This is a minibinder designed against the flagellar motor switch protein FliN-like C-terminal domain-containing protein.

Target sequence: MQMTDNAKNLDLLMHVPLKVTAQLGTCRMQVRDLLKLGKGTVIELDRLAGGPVDLLVNDRLVARGEIVAIDENFGVRVTELIEKP

Starting binder, the first reference: SLEDRWIEISPTLYPEDGRTRMRIPFRLEGGGSATADVSALDASDDDVAAVADALAEIGIPVSLERARALIEQLMALL

This is the structural model for those sequences.
């Protein structure tokens, strides 16, 4: 049985400003390929297409989720909370 | 040579003033790094220039057409 870290995270949030980010992944390419970018070029990240993105609060991974469209904006629907030892 | 070096591109999304923005860090192997911040929804001319400027800062001058193509490809991954 794993305990949720939500209570610990809430306590931290009461005392620090929130910085929320979603990591989409990392792409590596040679500079020569960057200089050739054009219509039809495909950039691949190091995560599966349609796979979850990492949600960080103050640079700490707290959840994973799906990118969703909300009106004319984007959000993350949390699908997994990260247990922290 | 420069063209043989690897560059890492690690986009993130973050909220600002009720809008979602994308932060695009560029890290050049054995060299410098730079970051551009753009709208996550559409690439303005200012966003395109910011990406071109960031790449030029680490020694990789690209045309505005290339910078726009890069932003559009990163947005397509959303």
């Amino acid at each position: 049985m794993q305990m949720t870290d939500n209570a610990k995270n809430l306590d931290l949030l009461m005392h620090v400003p929130l910085k929320v980010t979603a990591q989409l992944g990392t792409c590596r390419m040679q500079v020569r390929d960057l200089l050739k970018l054009g219509k039809g070029t495909v950039i691949e990240l190091d995560r599966l297409a349609g796979g979850p993105v990492d949600l960080l609060v103050n640079d700490r991974l707290v959840a994973r989720g799906e990118i969703v469209a909300i009106d004319e904006n984007f959000g993350v629907r949390v699908t997994e909370l990260i247990e922290k030892p | 040579s420069l063209e043989d070096r690897w560059i890492e591109i690690s986009p993130t999304l973050y909220p600002e003033d009720g809008r979602t923005r994308m932060r695009i860090p560029f890290r050049l192997e054995g060299g410098g790094s730079a970051t551009a911040d753009v709208s996550a929804l559409d690439a303005s001319d200012d966003d395109v220039a910011a990406v071109a400027d960031a790449l030029a800062e680490i020694g990789i001058p690209v045309s505005l057409e290339r910078a726009r193509a890069l932003i559009e490809q990163l947005m397509a991954l959303l």

Every structure and every outcome below is computed, not measured: these are a structural model's predictions, likely but untested.

Q: Binder residue L2, in the N-terminal loop, packs against the target's V31, and its neighbour R5 pairs with V31 backbone to backbone. R19, on a strand, just grazes the target's N73. Summarise the binding consequence of the L2F, R5S, R19E variant for the target.

A: Predicted binding is unaltered, so the reference stays. F2 still packs on V31, and S5 keeps the same backbone pairing. That pairing doesn't depend on the side chain, which may be why losing the arginine costs little.

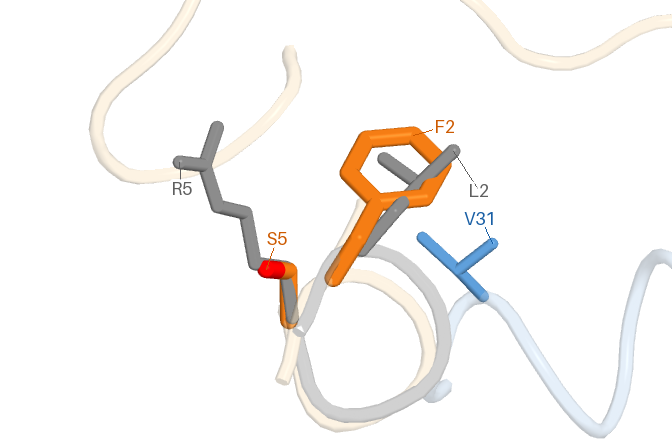
L2F and R5S beside the target's V31, with old side chains gray, new ones orange and target residues blue. These views use one predicted model apiece and draw its polar contacts as dashes; the text goes by what most predictions agree on, which may be fewer bonds.

Q: T20 sits on a binder strand. It hydrogen-bonds to the target's N73 and, through its side chain, to the backbone of F74, which it also packs against. I60, in a loop, packs on V31. Comment on whether T20F with I60M favours or disfavours binding to the target.

A: It disfavours binding, the model predicts, and the reference is kept. F20 still packs on F74 but loses the hydrogen bonds, while M60 reaches both V31 and L34. Phenylalanine's side chain can't hydrogen-bond as threonine's does, which is probably part of the cost, though the two mutations aren't separated.

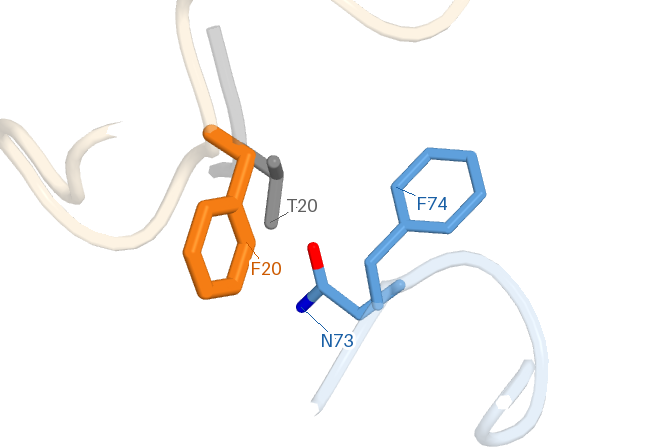
T20F beside the target's N73 and F74.

Q: T12, on a strand, packs on the target's Q23. L41, in a loop, packs on E72 and F74, and A69, on the last helix, brushes G38. With T12S, L41E and A69D, is binding to the target tightened or loosened?

A: Seemingly neither, by prediction, and the reference doesn't change. S12 still packs on Q23, and D69 now packs on L37 and G38, but E41 only grazes E72. Two acids near each other tend to repel, so any gain at 69 may be offset at 41.

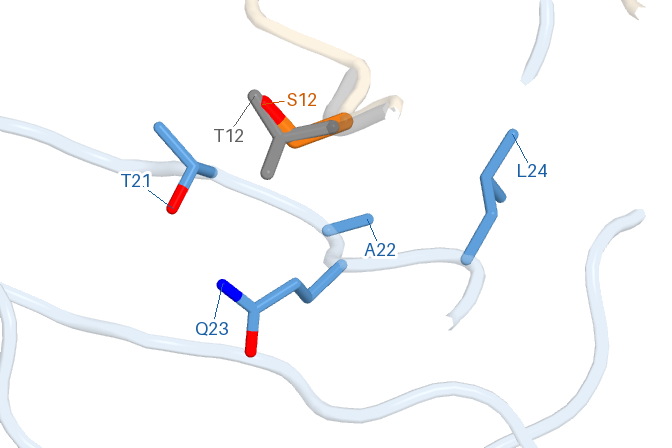
T12S beside the target's T21, A22, Q23 and L24.

Q: Loop residue S10 hydrogen-bonds to the target's T26, and A40, in another loop, packs on F74. Helix residue R66 packs on L37, and its side chain hydrogen-bonds to the backbone of L35 and L37. Say whether S10G, A40S and R66Y together raise binding.

A: They don't; predicted binding is flat, and none is carried forward. G10 and S40 make only light contact. Y66 packs on L34, L35 and L37 and hydrogen-bonds to the backbone of L34. A large aromatic side chain that can also hydrogen-bond seems a fair stand-in for arginine here.

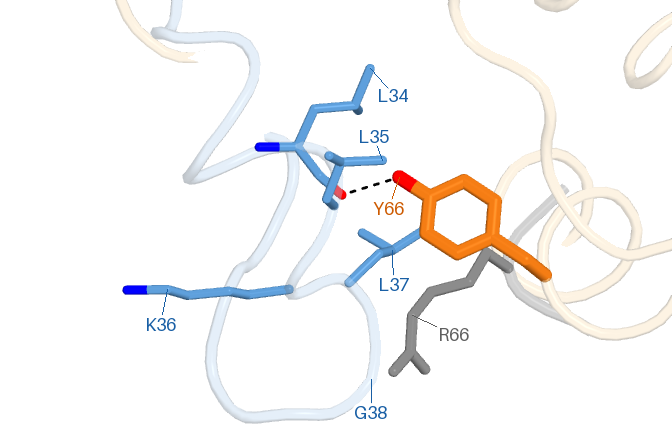
R66Y beside the target's L34, L35, K36, L37 and G38.

Q: E3, in the N-terminal loop, pairs backbone to backbone with the target's R32 and packs its side chain on R32 and L35. L41 packs on E72 and F74. Would the binder bind better or worse after E3A and L41R?

A: Neither; it's expected to be similar, and the reference holds. A3 keeps the backbone pairing but loses the side-chain packing. R41 gives up F74 yet still packs on E72, where opposite charges plausibly help.

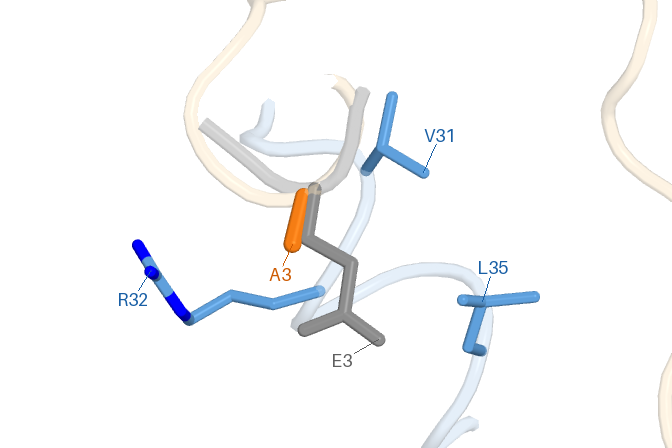
E3A beside the target's V31, R32 and L35.

Q: L28, on a strand, lightly touches the target's V31, and L55, on the first helix, packs on L34. Summarise the binding consequence of the L28V, L55I variant for the target.

A: Unaltered binding is predicted, leaving the reference in place. V28 no longer makes a steady contact, but I55 still packs on L34. Leucine and isoleucine are the same size and equally greasy, so an even trade at 55 is unsurprising.

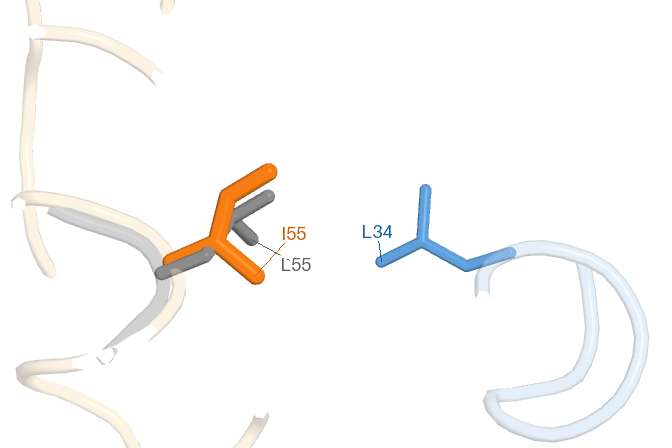
L55I beside the target's L34.

Q: Three positions change here. L2 packs on the target's V31. Q73, on the last helix, packs on I43 and hydrogen-bonds through its side chain to the backbone of T41. L77, a turn further along, packs on L45. Comment on whether L2M, Q73M and L77A favour or disfavour binding to the target.

A: They do neither, according to the prediction, and the reference remains. M2 still packs on V31. M73 swaps the hydrogen bond for packing on L37 and I43, while A77 is too small to keep a steady contact. Greasy contact at 73 may make up for some of what is lost.

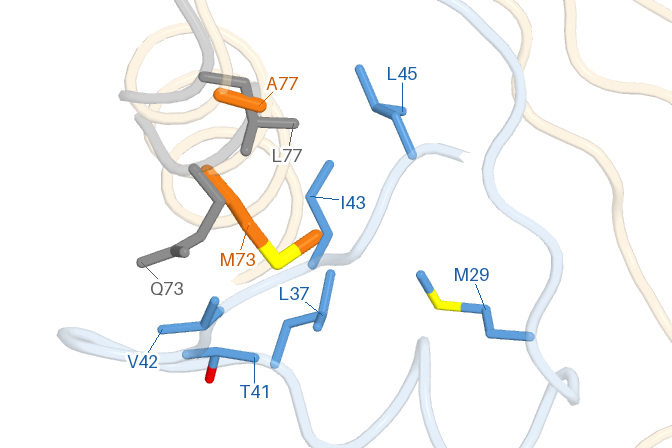
Q73M and L77A beside the target's M29, L37, T41, V42, I43 and L45.

Q: L41 packs on the target's E72 and F74, while A69 only brushes G38. With L41R and A69N, is binding to the target tightened or loosened?

A: Seemingly neither, in the model's estimate, so the reference stands. R41 packs on the same two residues as the leucine did. N69 packs on G38 and hydrogen-bonds to the backbone of L37, but T20 loses a hydrogen bond to N73, which may cancel the gain.

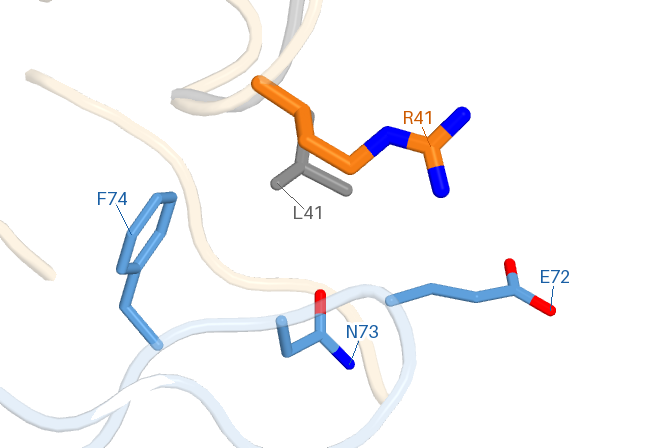
L41R beside the target's E72, N73 and F74.

Q: E3 pairs with the backbone of the target's R32 and packs on R32 and L35. L13, on a binder strand, pairs backbone to backbone with A22 and packs on L24. I60 packs on V31. Say whether E3Q, L13D and I60L raise binding.

A: They don't; they lower it greatly, by prediction, and the reference is unchanged. The model finds no placement it trusts, so new contacts can't be read. A charged aspartate in place of a leucine that packs on L24 is a likely contributor, but this variant can't isolate it.

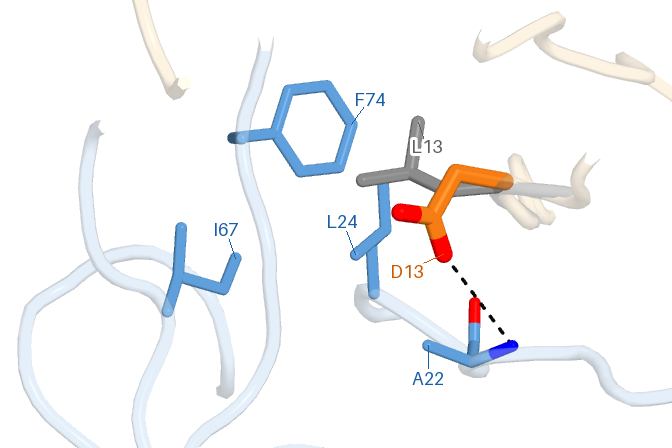
L13D beside the target's A22, L24, I67 and F74.

Q: S10 hydrogen-bonds to the target's T26, T12 packs on Q23, and L77, near the end of the last helix, packs on L45. Would the binder bind better or worse after S10R, T12S and L77N?

A: Better, the model predicts, and all three mutations join the reference. R10 makes only light contact and S12 still packs on Q23. N77 keeps L45 and adds side-chain hydrogen bonds to the backbone of I43 and L45. A polar side chain that can use exposed backbone probably helps, though the three changes come as a set.

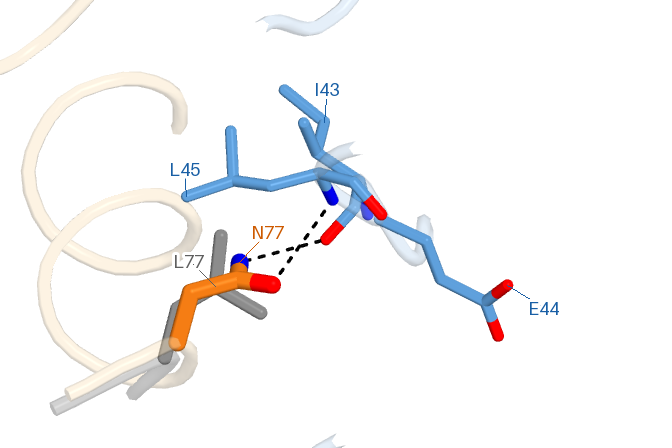
L77N beside the target's I43, E44 and L45.

Q: In the new reference, A69 still only brushes the target's G38, and L78, the last residue, packs on L24 and F74. Summarise the binding consequence of the A69L, L78I variant for the target.

A: Enhanced binding is predicted, and both mutations are carried forward. L69 now packs on G38, and I78 packs on I67 and F74 while its backbone hydrogen-bonds to R47. More greasy surface at 69 is a reasonable explanation, but the two effects aren't separated.

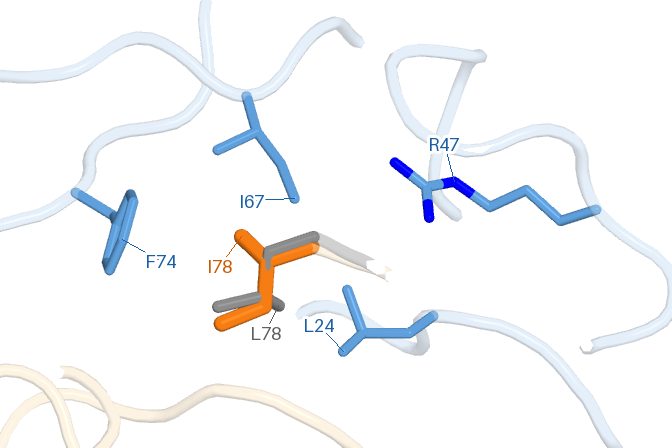
L78I beside the target's L24, R47, I67 and F74.

Q: L13 pairs with the backbone of the target's A22 and packs on L24, and L28 lightly touches V31. Comment on whether L13D with L28Q favours or disfavours binding to the target.

A: It disfavours binding strongly, by prediction, and the reference is retained. Again the model offers no trustworthy placement. Both mutations put polar groups where leucines were, and the charge at 13 is the likelier problem, since its leucine has the firmer contact.

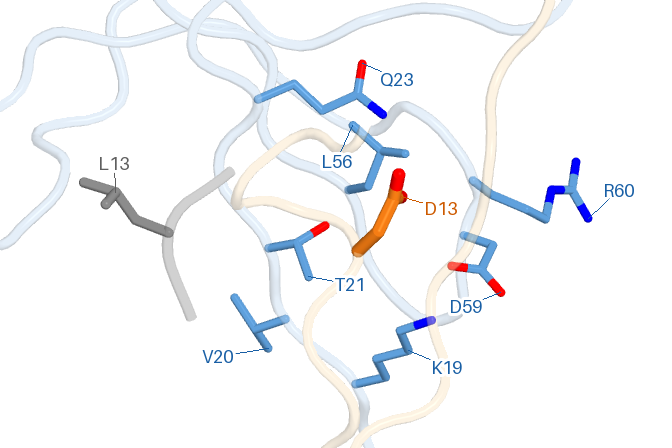
L13D laid onto the earlier design's pose, near the target's K19, V20, T21 and Q23.

Q: L13 appears again, with its pairing to the target's A22 and packing on L24. L74, on the last helix, grazes I43 and L45. With L13V and L74Y, is binding to the target tightened or loosened?

A: Loosened, and by a lot, in the model's prediction; the reference keeps both leucines. V13 holds the same contacts, and Y74 packs on I43 and L45. N77 loses its hydrogen bond to the backbone of I43, but the contacts don't explain so large a drop.

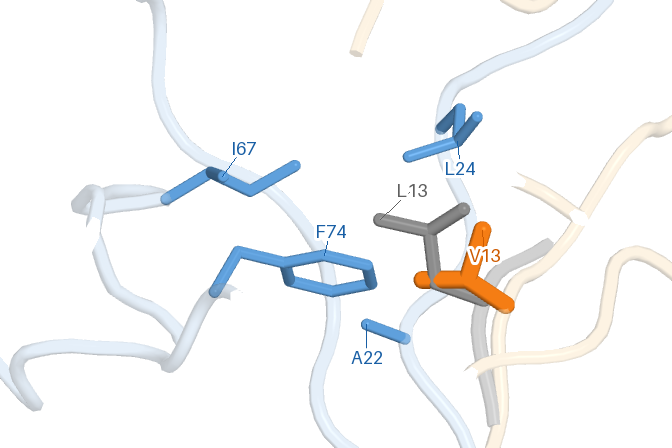
L13V beside the target's A22, L24, I67 and F74.

Q: W6, on the binder's first strand, packs on the target's R28, M29 and Q30. S33 and T35, on another strand, have no steady target contact. Say whether W6E, S33T and T35A raise binding.

A: They don't; predicted binding is flat, and the reference stays put. E6 packs only on R28, and T33 and A35 remain clear of the target. An acid beside a basic arginine may compensate for the lost aromatic surface.

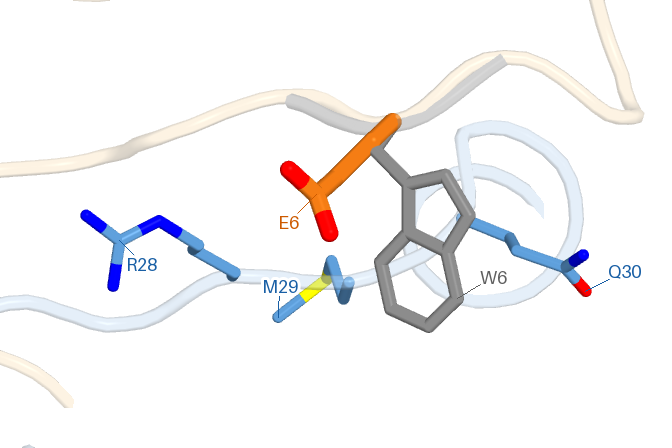
W6E beside the target's R28, M29 and Q30.

Q: E3 and R5 both pair through their backbones, with the target's R32 and V31 respectively, and E3 also packs on R32 and L35. L41 packs on E72 and F74. Would the binder bind better or worse after E3Q, R5I and L41H?

A: Neither; similar binding is expected, with no change of reference. Q3 and I5 keep the contacts of the residues they replace. H41 packs on E72, N73 and F74 and hydrogen-bonds to the backbone of E72, an extra that doesn't show in the prediction.

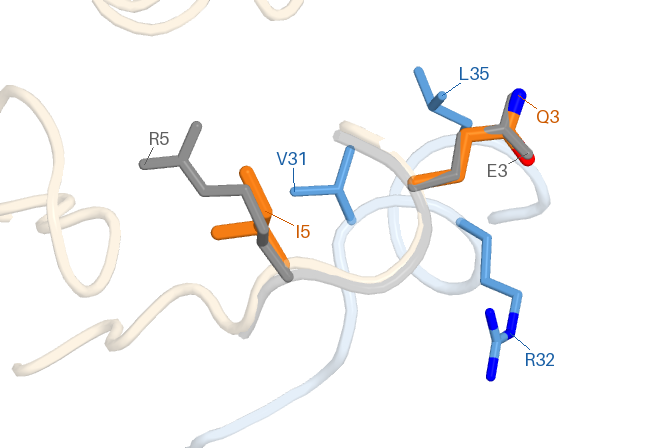
E3Q and R5I beside the target's V31, R32 and L35.

Q: R5 pairs with the backbone of the target's V31, and W6 packs on R28, M29 and Q30. Q73 packs on V42 and I43, and its side chain hydrogen-bonds to the backbone of T41 and I43. Summarise the binding consequence of the R5N, W6M, Q73F variant for the target.

A: Reduced binding is predicted, so the reference survives. N5 and M6 keep the old contacts. F73 packs on L37, T41 and I43 without the hydrogen bonds, and N77 loses its own to the backbone of I43 and L45. Losing that polar network is a plausible cause.

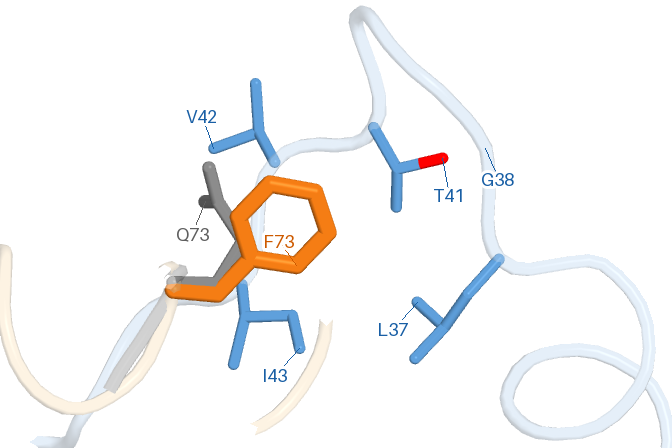
Q73F beside the target's L37, G38, T41, V42 and I43.

Q: I9, on the first strand, pairs backbone to backbone with the target's C27. L41 packs on E72 and F74, and Q73 packs on V42 and I43 while hydrogen-bonding to the backbone of T41 and I43. Comment on whether I9S, L41F and Q73I favour or disfavour binding to the target.

A: They disfavour it strongly, the model predicts, and the reference is kept. S9 retains its pairing, F41 packs only on E72, and I73 packs on L37 and L45. Isoleucine can't replace glutamine's side-chain hydrogen bonds, which may contribute, but the blame can't be divided among the three.

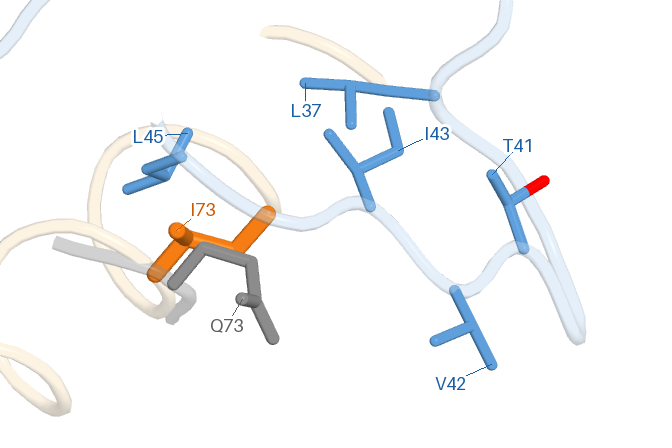
Q73I beside the target's L37, T41, V42, I43 and L45.

Q: W6 packs on the target's R28, M29 and Q30, while D42, in a loop, has no steady target contact. With W6E and D42R, is binding to the target tightened or loosened?

A: Seemingly neither, by prediction, and the reference is as before. E6 packs on R28 alone, and R42 stays free of the target. As before, opposite charges at R28 may offset the smaller contact.

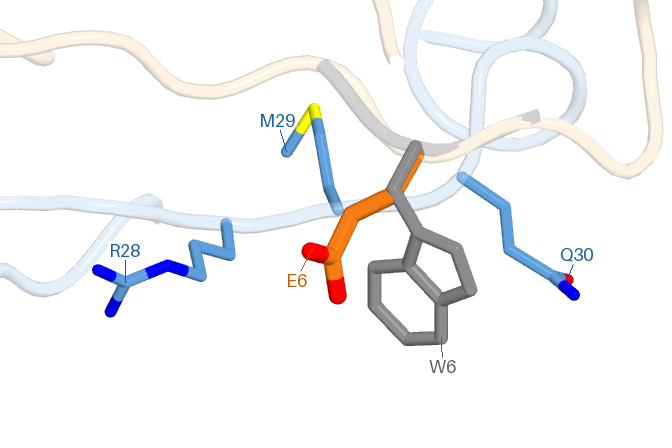
W6E beside the target's R28, M29 and Q30, this time paired with D42R.

Q: L2 packs on the target's V31, and R10, in a loop, packs on T26. Say whether L2V and R10E raise binding.

A: They don't; predicted binding is flat, and the reference keeps L2 and R10. V2, being smaller, only grazes V31, and E10 lightly touches Q23, G25 and T26. Neither side chain seems to carry much of the interface.

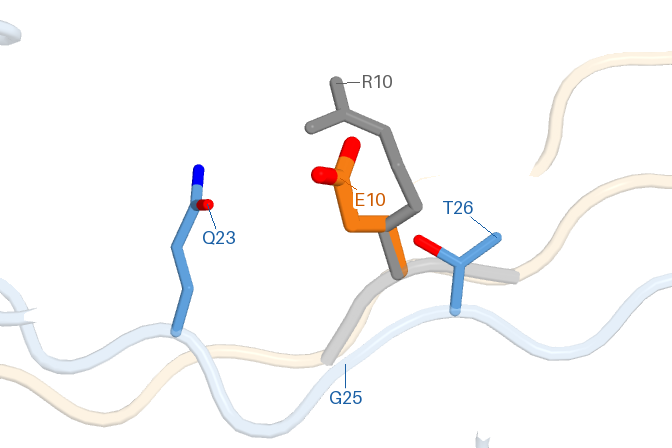
R10E beside the target's Q23, G25 and T26.

The best design overall is therefore the starting binder with S10R, T12S, A69L, L77N and L78I, predicted to bind better than the start.

Final binder: SLEDRWIEIRPSLYPEDGRTRMRIPFRLEGGGSATADVSALDASDDDVAAVADALAEIGIPVSLERARLLIEQLMANI

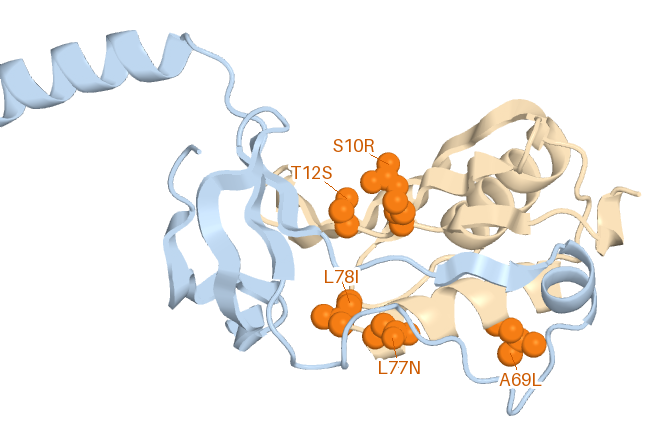
The whole final complex, with the target pale blue, the binder pale orange and the side chains that differ from the start as orange spheres.

What does this target want from a binder? The predictions favor a strand that pairs with the target's backbone from C27 to R32, where binder positions 3 and 5 tolerate varied side chains because the backbone does the pairing. Position 2 accepts several greasy residues against V31, and position 6 accepts glutamate as well as tryptophan.

Position 13 looks the least forgiving. Leucine is favored against A22 and L24, and every variant that changes it fares far worse, aspartate twice and valine once, though always with other mutations alongside. At 20, a small residue that can hydrogen-bond to N73 and F74 looks safer than a bulky aromatic.

On the last helix, glutamine suits 73, where it reaches the backbone of T41 and I43. Methionine is tolerated in one variant, but phenylalanine and isoleucine appear in losing ones. Asparagine at 77 and leucine at 69 both arrive in winning sets, so they are favored with some doubt; aspartate and asparagine at 69 bring no gain. Position 41 tolerates polar and charged residues without rewarding them. Above all, avoid putting a charge at 13, and be wary of trading the hydrogen bonds at 73 for greasy bulk.